The starting design is a 93-residue minibinder that lays two helices against a helical stretch of its target, a monooxygenase from Actinomycetota. All structures and binding changes described here are computational predictions, not observations.

Target: MKLLQVNYGRALAKDDDEQAARLMQSAIKIAGVRGLLWKIWIYDDEERMAGGIYLFDSEENARNWGDEVLEKSLKLHPGISDITKRYSDIDGDLTRITRGPVAAAPE

Starting design: SAAAREASNQRILKIMAGDFEEFLKFQKDHAGQPGEVARVFRVYAAFTLRRIAKRGAGDPDIRRRLKKLFRKFIRRVKAKQDGLTKQAERDVN

In silico complex, binder last:
């Protein structure tokens, strides 16, 4: 499994109607991304920041999304800037002790 | 003005129609995964009803037109997957 953390500047507030609609369409498309187990969508309107935490079944699938698709997709949205990404491994045992949602990987 | 309001309303209708076409593409692309389509549709339908309510606040004409567009969309989704749309049909009516 591989974790992808994404952060970016987002000038429009969460409640902007047209942005909310575009983000919903993005969520529907992202639901079908190869190897995506889940995504947590995050934002902080006071800091004009948004992002996501993605869990992928493999590094290959994480990098296919994050390196090849993500920035192109985000740049279609107005007010997006300063995109950052970090790929991380997950410590399975420590995460399971604290009930992190990574135990769903099938054996 | 009335003209400016109608121009804005036409843009809103066009955007929502396009968004509905994107969902129908998702449904077609995931035809082998009816449970996933149902899960996504329930969230999307509830979101769409809230959006219609927000855009229609103080403008009964745009609300009525958006609801009509949404009912047409529901019928198209239903044609591919029986039972999926029953809650959305109740909520829009």
């Amino acid at each position: 499994m591989k974790l992808l953390q994404v952060n970016y500047g987002r000038a429009l507030a969460k409640d902007d109607d047209e942005q909310a609609a575009r983000l919903m369409q993005s969520a529907i498309k992202i639901a079908g991304v190869r190897g995506l187990l889940w995504k947590i969508w995050i934002y902080d309107d006071e800091e004009r920041m948004a992002g996501g935490i993605y869990l992928f079944d493999s590094e290959e699938n994480a990098r296919n999304w994050g390196d090849e698709v993500l920035e192109k997709s985000l740049k279609l949205h107005p007010g997006i800037s300063d995109i950052t990404k970090r790929y991380s491994d997950i410590d399975g045992d420590l995460t399971r002790i604290t009930r992190g949602p990574v135990a769903a990987a099938p054996e | 003005s009335a003209a400016a309001r109608e121009a804005s309303n036409q843009r809103i209708l066009k955007i929502m129609a396009g968004d509905f076409e994107e969902f129908l593409k998702f449904q077609k692309d995931h035809a082998g995964q009816p449970g996933e389509v149902a899960r996504v549709f329930r969230v999307y339908a509830a979101f769409t009803l809230r959006r219609i309510a927000k855009r229609g606040a103080g403008d009964p004409d745009i609300r009525r037109r958006l609801k009509k567009l949404f009912r047409k969309f529901i019928r198209r989704v239903k044609a591919k997957q029986d039972g999926l749309t029953k809650q959305a049909e109740r909520d829009v009516n």

On the binder's first helix, Asp19 rests against target Gln25, and Phe26 against target Ile28. On its second, Tyr44 meets target Met24 and Ile28 and hydrogen-bonds to target Gln25, while Phe47 covers target Ala20, Ala21 and Met24. Further along, Arg51 and Arg55 form salt bridges with target Asp17, and Lys54 hydrogen-bonds to the backbone of target Asp15.

Each mutant is built on the baseline, the best design so far. Residues belong to the binder unless marked as the target's.

## Position 44

Problem: Does Tyr44Leu reduce how well the binder holds onto the target?

Solution: No, the predicted hold becomes firmer. Leucine keeps tyrosine's contacts with target Met24 and Ile28 but gives up the hydrogen bond. The binder shifts, bringing Ile15, Asp19 and Glu22 against target Ala21, Met24 and Gln25 respectively, while Phe47 leaves the target alanines. The smaller side chain may let the first helix settle more favorably. Leu44 joins the baseline.

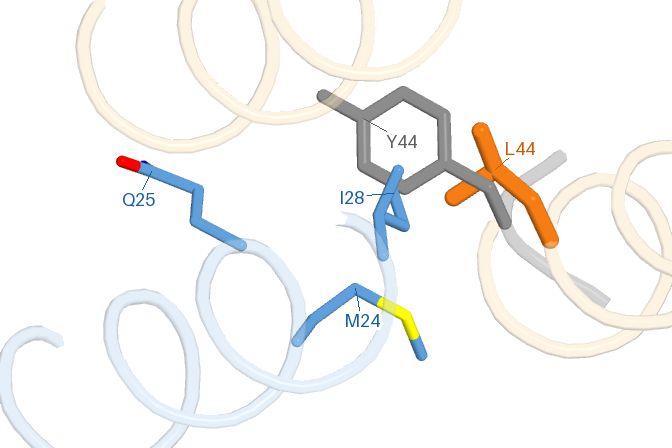
Tyr44Leu beside target Met24, Gln25 and Ile28, with the old side chain gray, the new one orange and target residues blue. Each close-up shows one of several predicted models, with close polar atoms joined by dashes; the description keeps to bonds found in a majority of the models.

## Positions 23 and 26

Problem: Does the mutant with Phe23Asp and Phe26His bind less or more avidly than the baseline?

Solution: Far less avidly, by prediction. In the baseline, Phe23 grazes target Ile28, and Phe26 covers target Ile28 and Ala31. The mutant cannot be placed reliably, so its contacts are unknown, but polar replacements plausibly suit this nonpolar patch poorly.

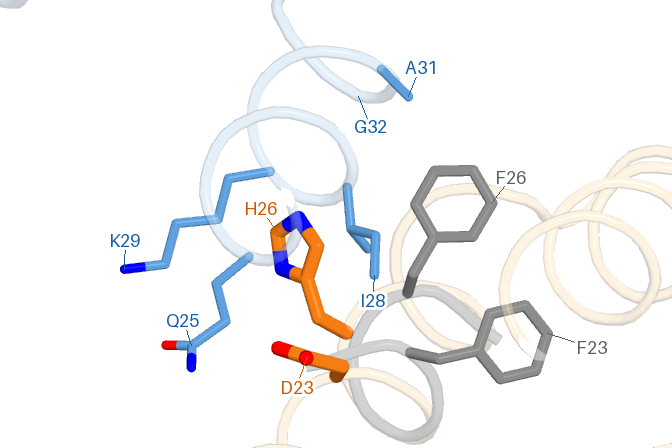
Phe23Asp and Phe26His, laid onto the baseline pose near target Ile28 and Ala31.

## Positions 15, 44 and 47

Problem: Does binding get worse or better with Ile15Leu, Leu44Phe and Phe47Ile?

Solution: Much worse, the model predicts. Leu15 adds target Glu18 to its contacts, Phe44 still meets target Met24 and Ile28, and Ile47 still meets target Met24. The contacts do not explain the loss, and no single edit can be blamed.

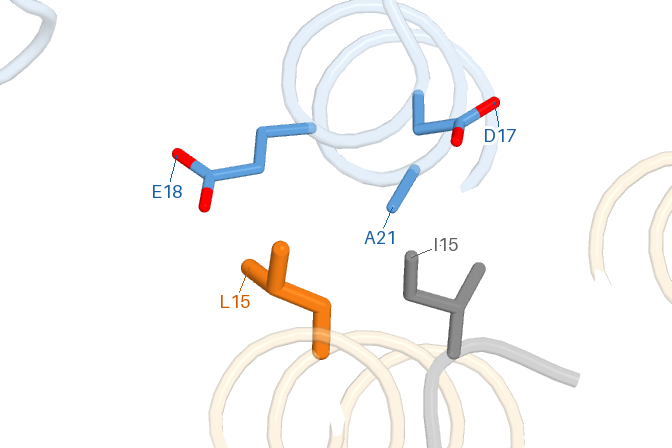
Ile15Leu with target Asp17, Glu18 and Ala21.

## Positions 2, 19 and 43

Problem: Do Ala2Glu, Asp19Val and Val43Ile improve complementarity at the interface?

Solution: Yes, predicted binding improves. Where Asp19 lies against target Met24, Val19 meets target Ala21 and Gln25, and Ile12, Ile15 and Phe47 also gain contacts. Ile43 only brushes target Met24, and position 2 has no lasting contact either way. Removing a charge from beside a nonpolar surface may be what helps, though that edit is not isolated. All three enter the baseline.

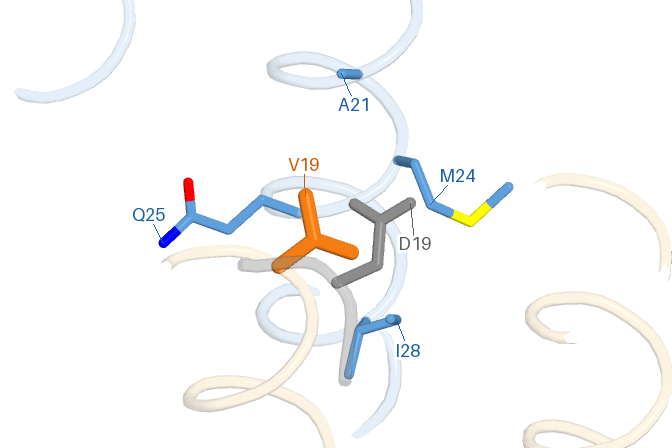
Asp19Val with target Ala21, Met24, Gln25 and Ile28.

## Position 44 again

Problem: Is the Leu44Val mutant a stronger or weaker binder than the baseline?

Solution: Neither, it is predicted to be about on par. The shorter valine loses target Met24 but keeps target Ile28, which suggests that reaching the methionine from here is dispensable. Leu44 stays.

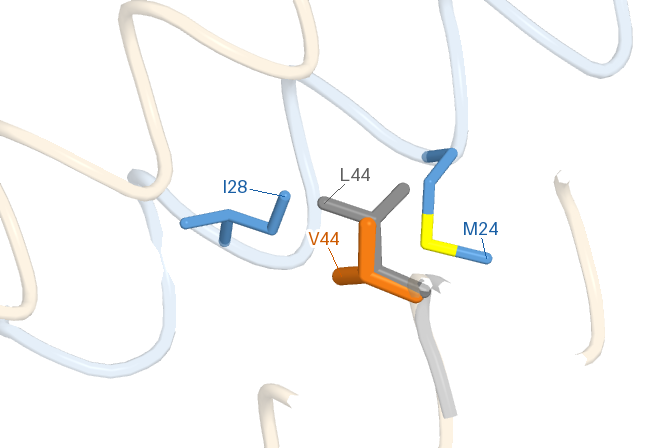
Leu44Val with target Met24 and Ile28.

## Position 58

Problem: Does Gly58Asn loosen the binder's hold?

Solution: No, the computed hold is essentially unaffected. This position lies in a loop, where neither glycine nor asparagine steadily engages the target. The baseline keeps glycine.

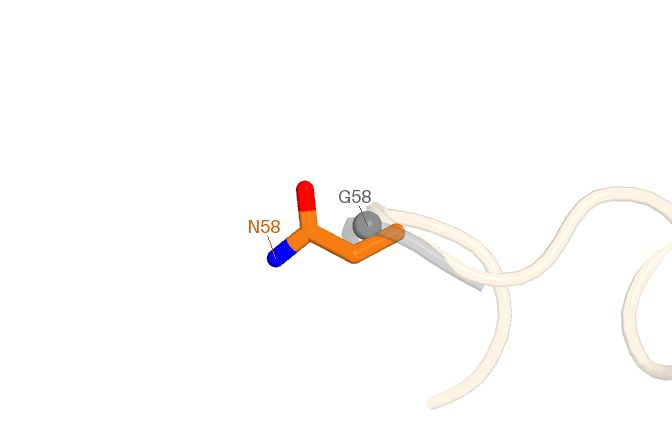
Gly58Asn, with no target residue near enough to draw.

## Position 54

Problem: Does the Lys54Asn mutant bind less or more avidly than the baseline?

Solution: About equally avidly, as modelled. In this baseline, Lys54 on the second helix only skims target Asp15, so little seems to be lost when asparagine drops that contact. Lys54 is retained.

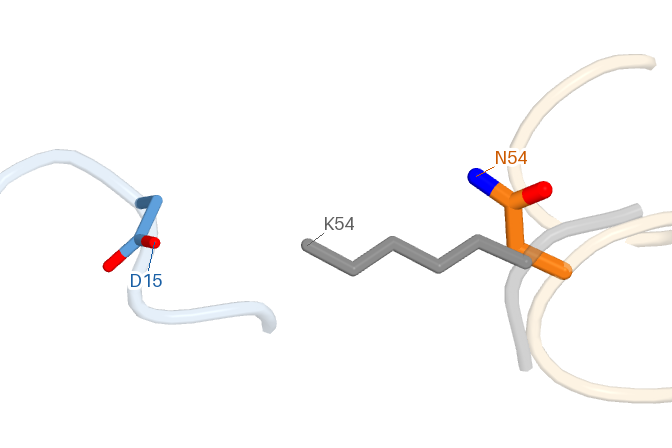
Lys54Asn with target Asp15.

## Positions 8, 47 and 51

Problem: Can you tell whether binding gets worse or better with Ser8Ala, Phe47Leu and Arg51Glu?

Solution: Worse, by prediction. Phe47 spans target Ala20, Ala21 and Met24, whereas leucine reaches only the methionine. Glu51 puts a negative charge near target Asp17, and position 8 grazes target Glu18 as before. Lost packing and charge repulsion could both contribute.

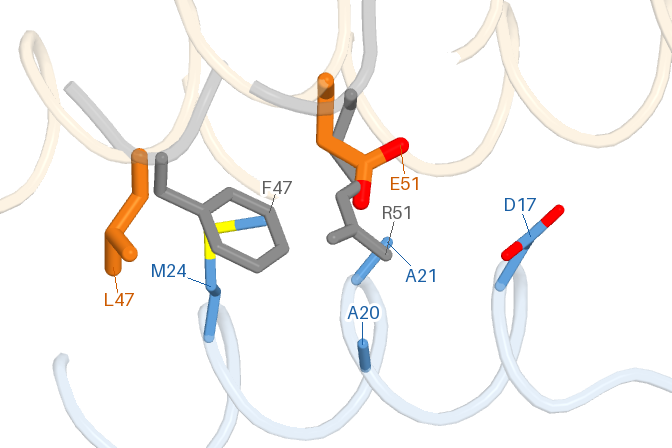
Phe47Leu and Arg51Glu with target Asp17, Ala20, Ala21 and Met24.

## Positions 22 and 26

Problem: Do Glu22Pro and Phe26Leu improve the fit to the target?

Solution: No, computed binding worsens sharply. Glu22 lies along target Gln25, Ile28 and Lys29, and proline loses the glutamine. Leu26 fails to keep phenylalanine's contact with target Ile28. Proline also lacks a backbone amide hydrogen and may distort the first helix.

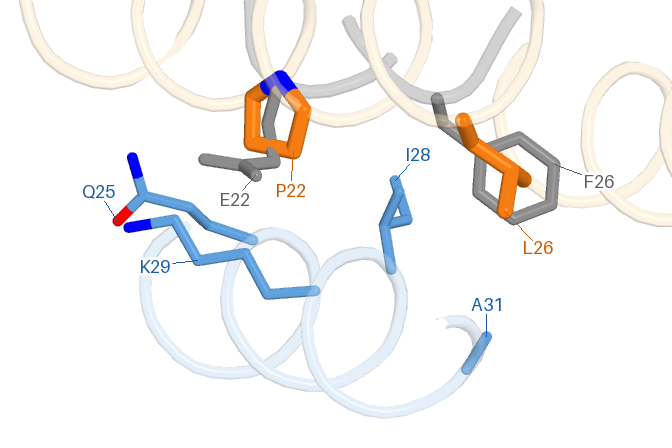
Glu22Pro and Phe26Leu with target Gln25, Ile28, Lys29 and Ala31.

## Positions 15, 22 and 55

Problem: Do Ile15Arg, Glu22Arg and Arg55His make a stronger or weaker binder?

Solution: A far weaker one, in the model. Arg15 forms a salt bridge with target Glu18 but leaves target Ala21 and Arg22. His55 still touches target Asp17, without arginine's salt bridge. The binder's new Arg22 keeps glutamate's contacts, yet sets a positive charge beside target Lys29. The new bridge apparently cannot offset the other changes.

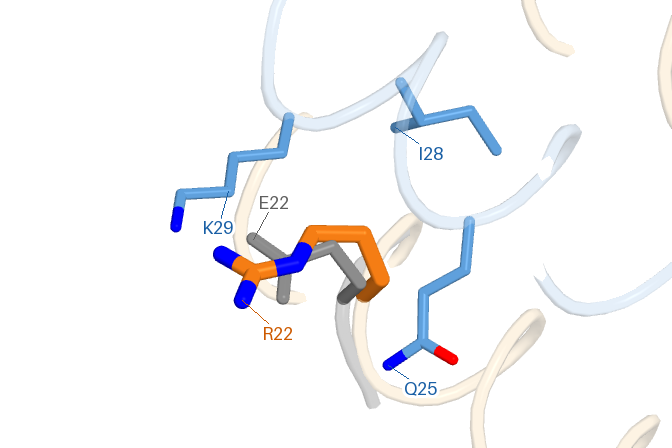
Glu22Arg with target Gln25, Ile28 and Lys29.

## Positions 22 and 55

Problem: Do Glu22Trp and Arg55His reduce the hold on the target?

Solution: Yes, the predicted hold is greatly reduced. Despite its bulk, tryptophan loses target Ile28, and histidine again forfeits the salt bridge to target Asp17. The hydrogen bond from the Gly18 backbone to target Gln25 also disappears. Either edit, or both, could be responsible.

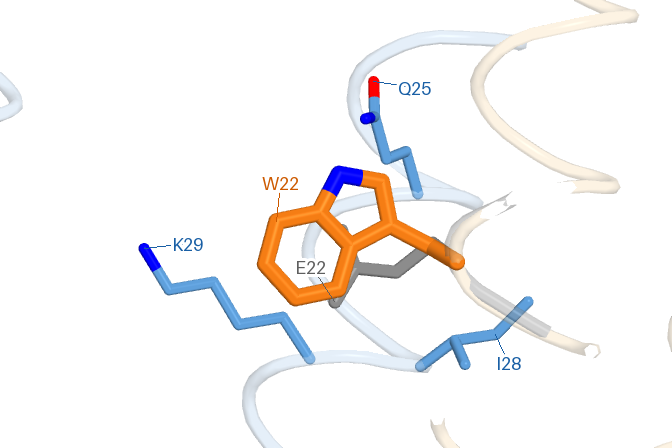
Glu22Trp with target Gln25, Ile28 and Lys29.

## Positions 15 and 55

Problem: With Ile15Tyr and Arg55Asn, does the mutant bind less or more avidly?

Solution: Less avidly, as computed. Ile15 spans target Glu18, Ala21 and Arg22, while tyrosine keeps only the glutamate. Asn55 replaces the salt bridge to target Asp17 with a hydrogen bond. A neutral partner may serve that acid less well, and the ring may unsettle nearby packing.

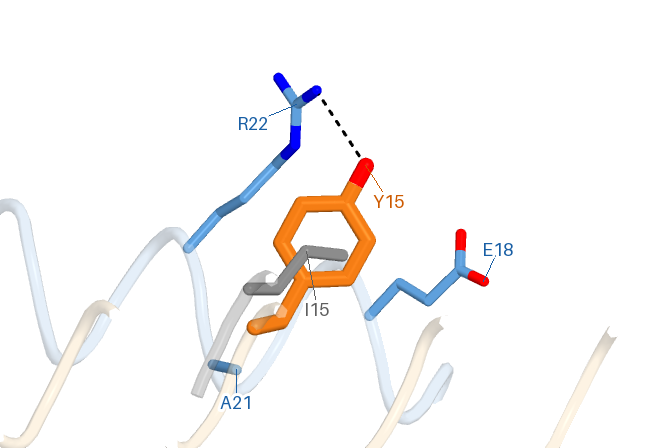
Ile15Tyr with target Glu18, Ala21 and Arg22.

## Positions 8, 22 and 43

Problem: Is binding worse or better with Ser8Ala, Glu22Tyr and Ile43Leu?

Solution: It is expected to be much worse. Tyrosine, like tryptophan, loses target Ile28. Leu43 gives up a faint contact with target Met24, and position 8 still grazes target Glu18. With Arg55 intact this time, suspicion falls on position 22, although the other edits are not cleared.

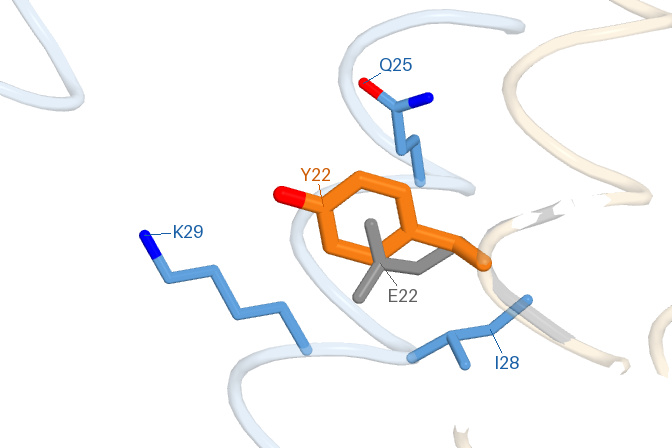
Glu22Tyr with target Gln25, Ile28 and Lys29.

## Positions 2 and 51

Problem: Do Glu2Ala and Arg51Met improve complementarity with the target?

Solution: Yes, modelled binding improves. Arg51 by now only brushes target Asp17 and Ala20, whereas methionine settles against that aspartate, as does Lys54. An uncharged, flexible chain may fit better beside the positive Lys54 and Arg55. Position 2 stays off the interface, but its edit could still contribute. Both edits enter the baseline.

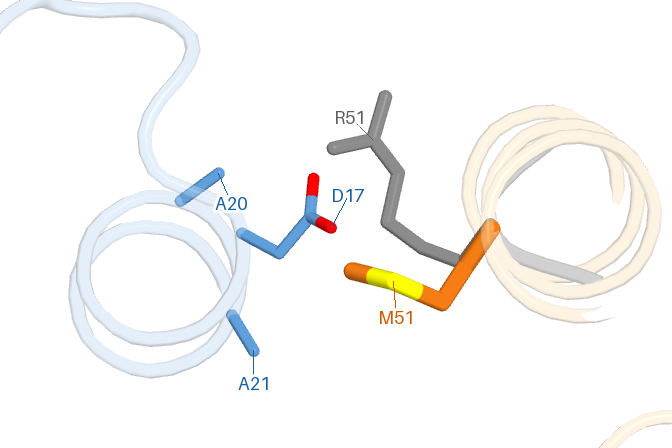
Arg51Met with target Asp17, Ala20 and Ala21.

## Positions 12 and 22

Problem: Is the mutant with Ile12Ala and Glu22His a stronger or weaker binder?

Solution: Far weaker, by prediction. Ala12 scarcely reaches target Glu18, on which isoleucine rests. His22 keeps target Gln25 but loses target Ile28 and Lys29. Thinner packing along the first helix is a likely cause.

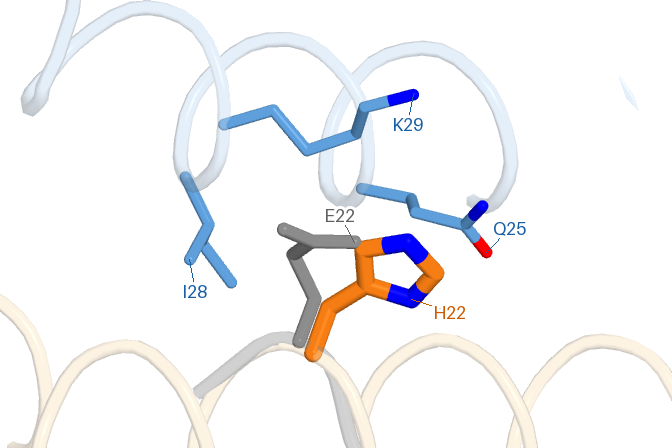
Glu22His with target Gln25, Ile28 and Lys29.

## Position 15

Problem: Does Ile15Lys weaken the binder's grip?

Solution: No, the predicted grip is about the same. Lysine only skims target Glu18 and Ala21, and Gly18 loses its backbone hydrogen bond. However, Ile12 and Val19 gain packing and Glu22 hydrogen-bonds to target Gln25, which may compensate. Ile15 stays.

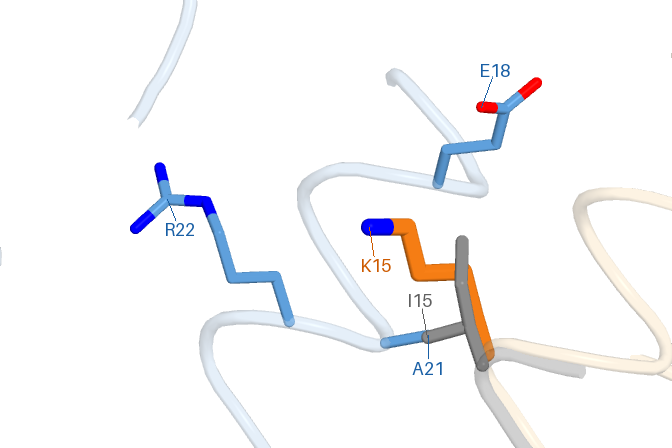
Ile15Lys with target Glu18, Ala21 and Arg22.

## Positions 11, 51 and 54

Problem: Does the mutant with Arg11Leu, Met51Glu and Lys54Ser bind less or more avidly?

Solution: Far less avidly, the model predicts. In the baseline, Arg11 and Lys54 form salt bridges with target Glu18 and Asp17 respectively, and Met51 lies against the latter. No dependable arrangement emerges for the mutant, but removing positive charges and adding a negative one probably works against this acidic patch.

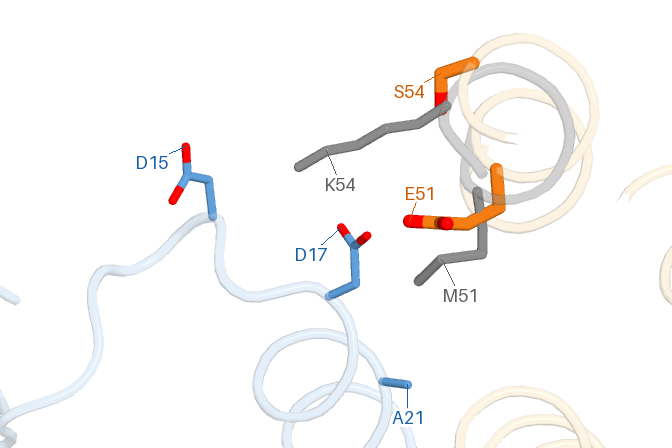
Met51Glu and Lys54Ser, laid onto the baseline pose near target Asp15, Asp17 and Ala21.

## What the target wants

The best design overall carries Asp19Val, Val43Ile, Tyr44Leu and Arg51Met, with position 2 back at alanine. It is predicted to bind far better than the start, with a confidently modelled interface.

Final design: SAAAREASNQRILKIMAGVFEEFLKFQKDHAGQPGEVARVFRILAAFTLRMIAKRGAGDPDIRRRLKKLFRKFIRRVKAKQDGLTKQAERDVN

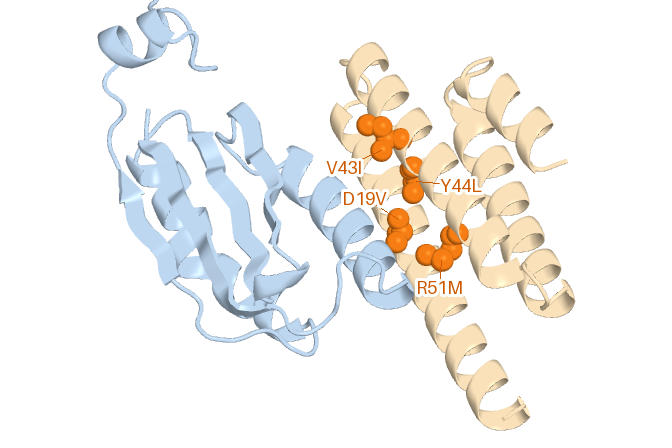
The whole final complex, with the target pale blue, the binder pale orange and side chains that differ from the start as orange spheres.

Over target Ala20, Ala21, Met24, Ile28 and Ala31, the predictions favor nonpolar side chains: valine at 19, phenylalanine at 26 and 47, and a modest aliphatic residue at 44. The evidence is cleanest at 44, where leucine beats tyrosine and valine does about as well as leucine.

Around target Asp17 and Glu18, they favor positive partners, Arg11 and Arg55, with packing from Ile12 and Met51. Lys54 also bridges to this patch, though asparagine is tolerated there in an earlier baseline. Position 15 accepts isoleucine or lysine. Beside target Gln25, Ile28 and Lys29, they favor Glu22: every mutant replacing it fares far worse, though always with other edits present.

Those mixed mutants make the cautions inferences. The predictions favor designs that avoid acid at 51, polar residues at 23 and 26, smaller side chains at 26 and 47, rings or a positive charge at 22, and loss of the salt bridge at 55.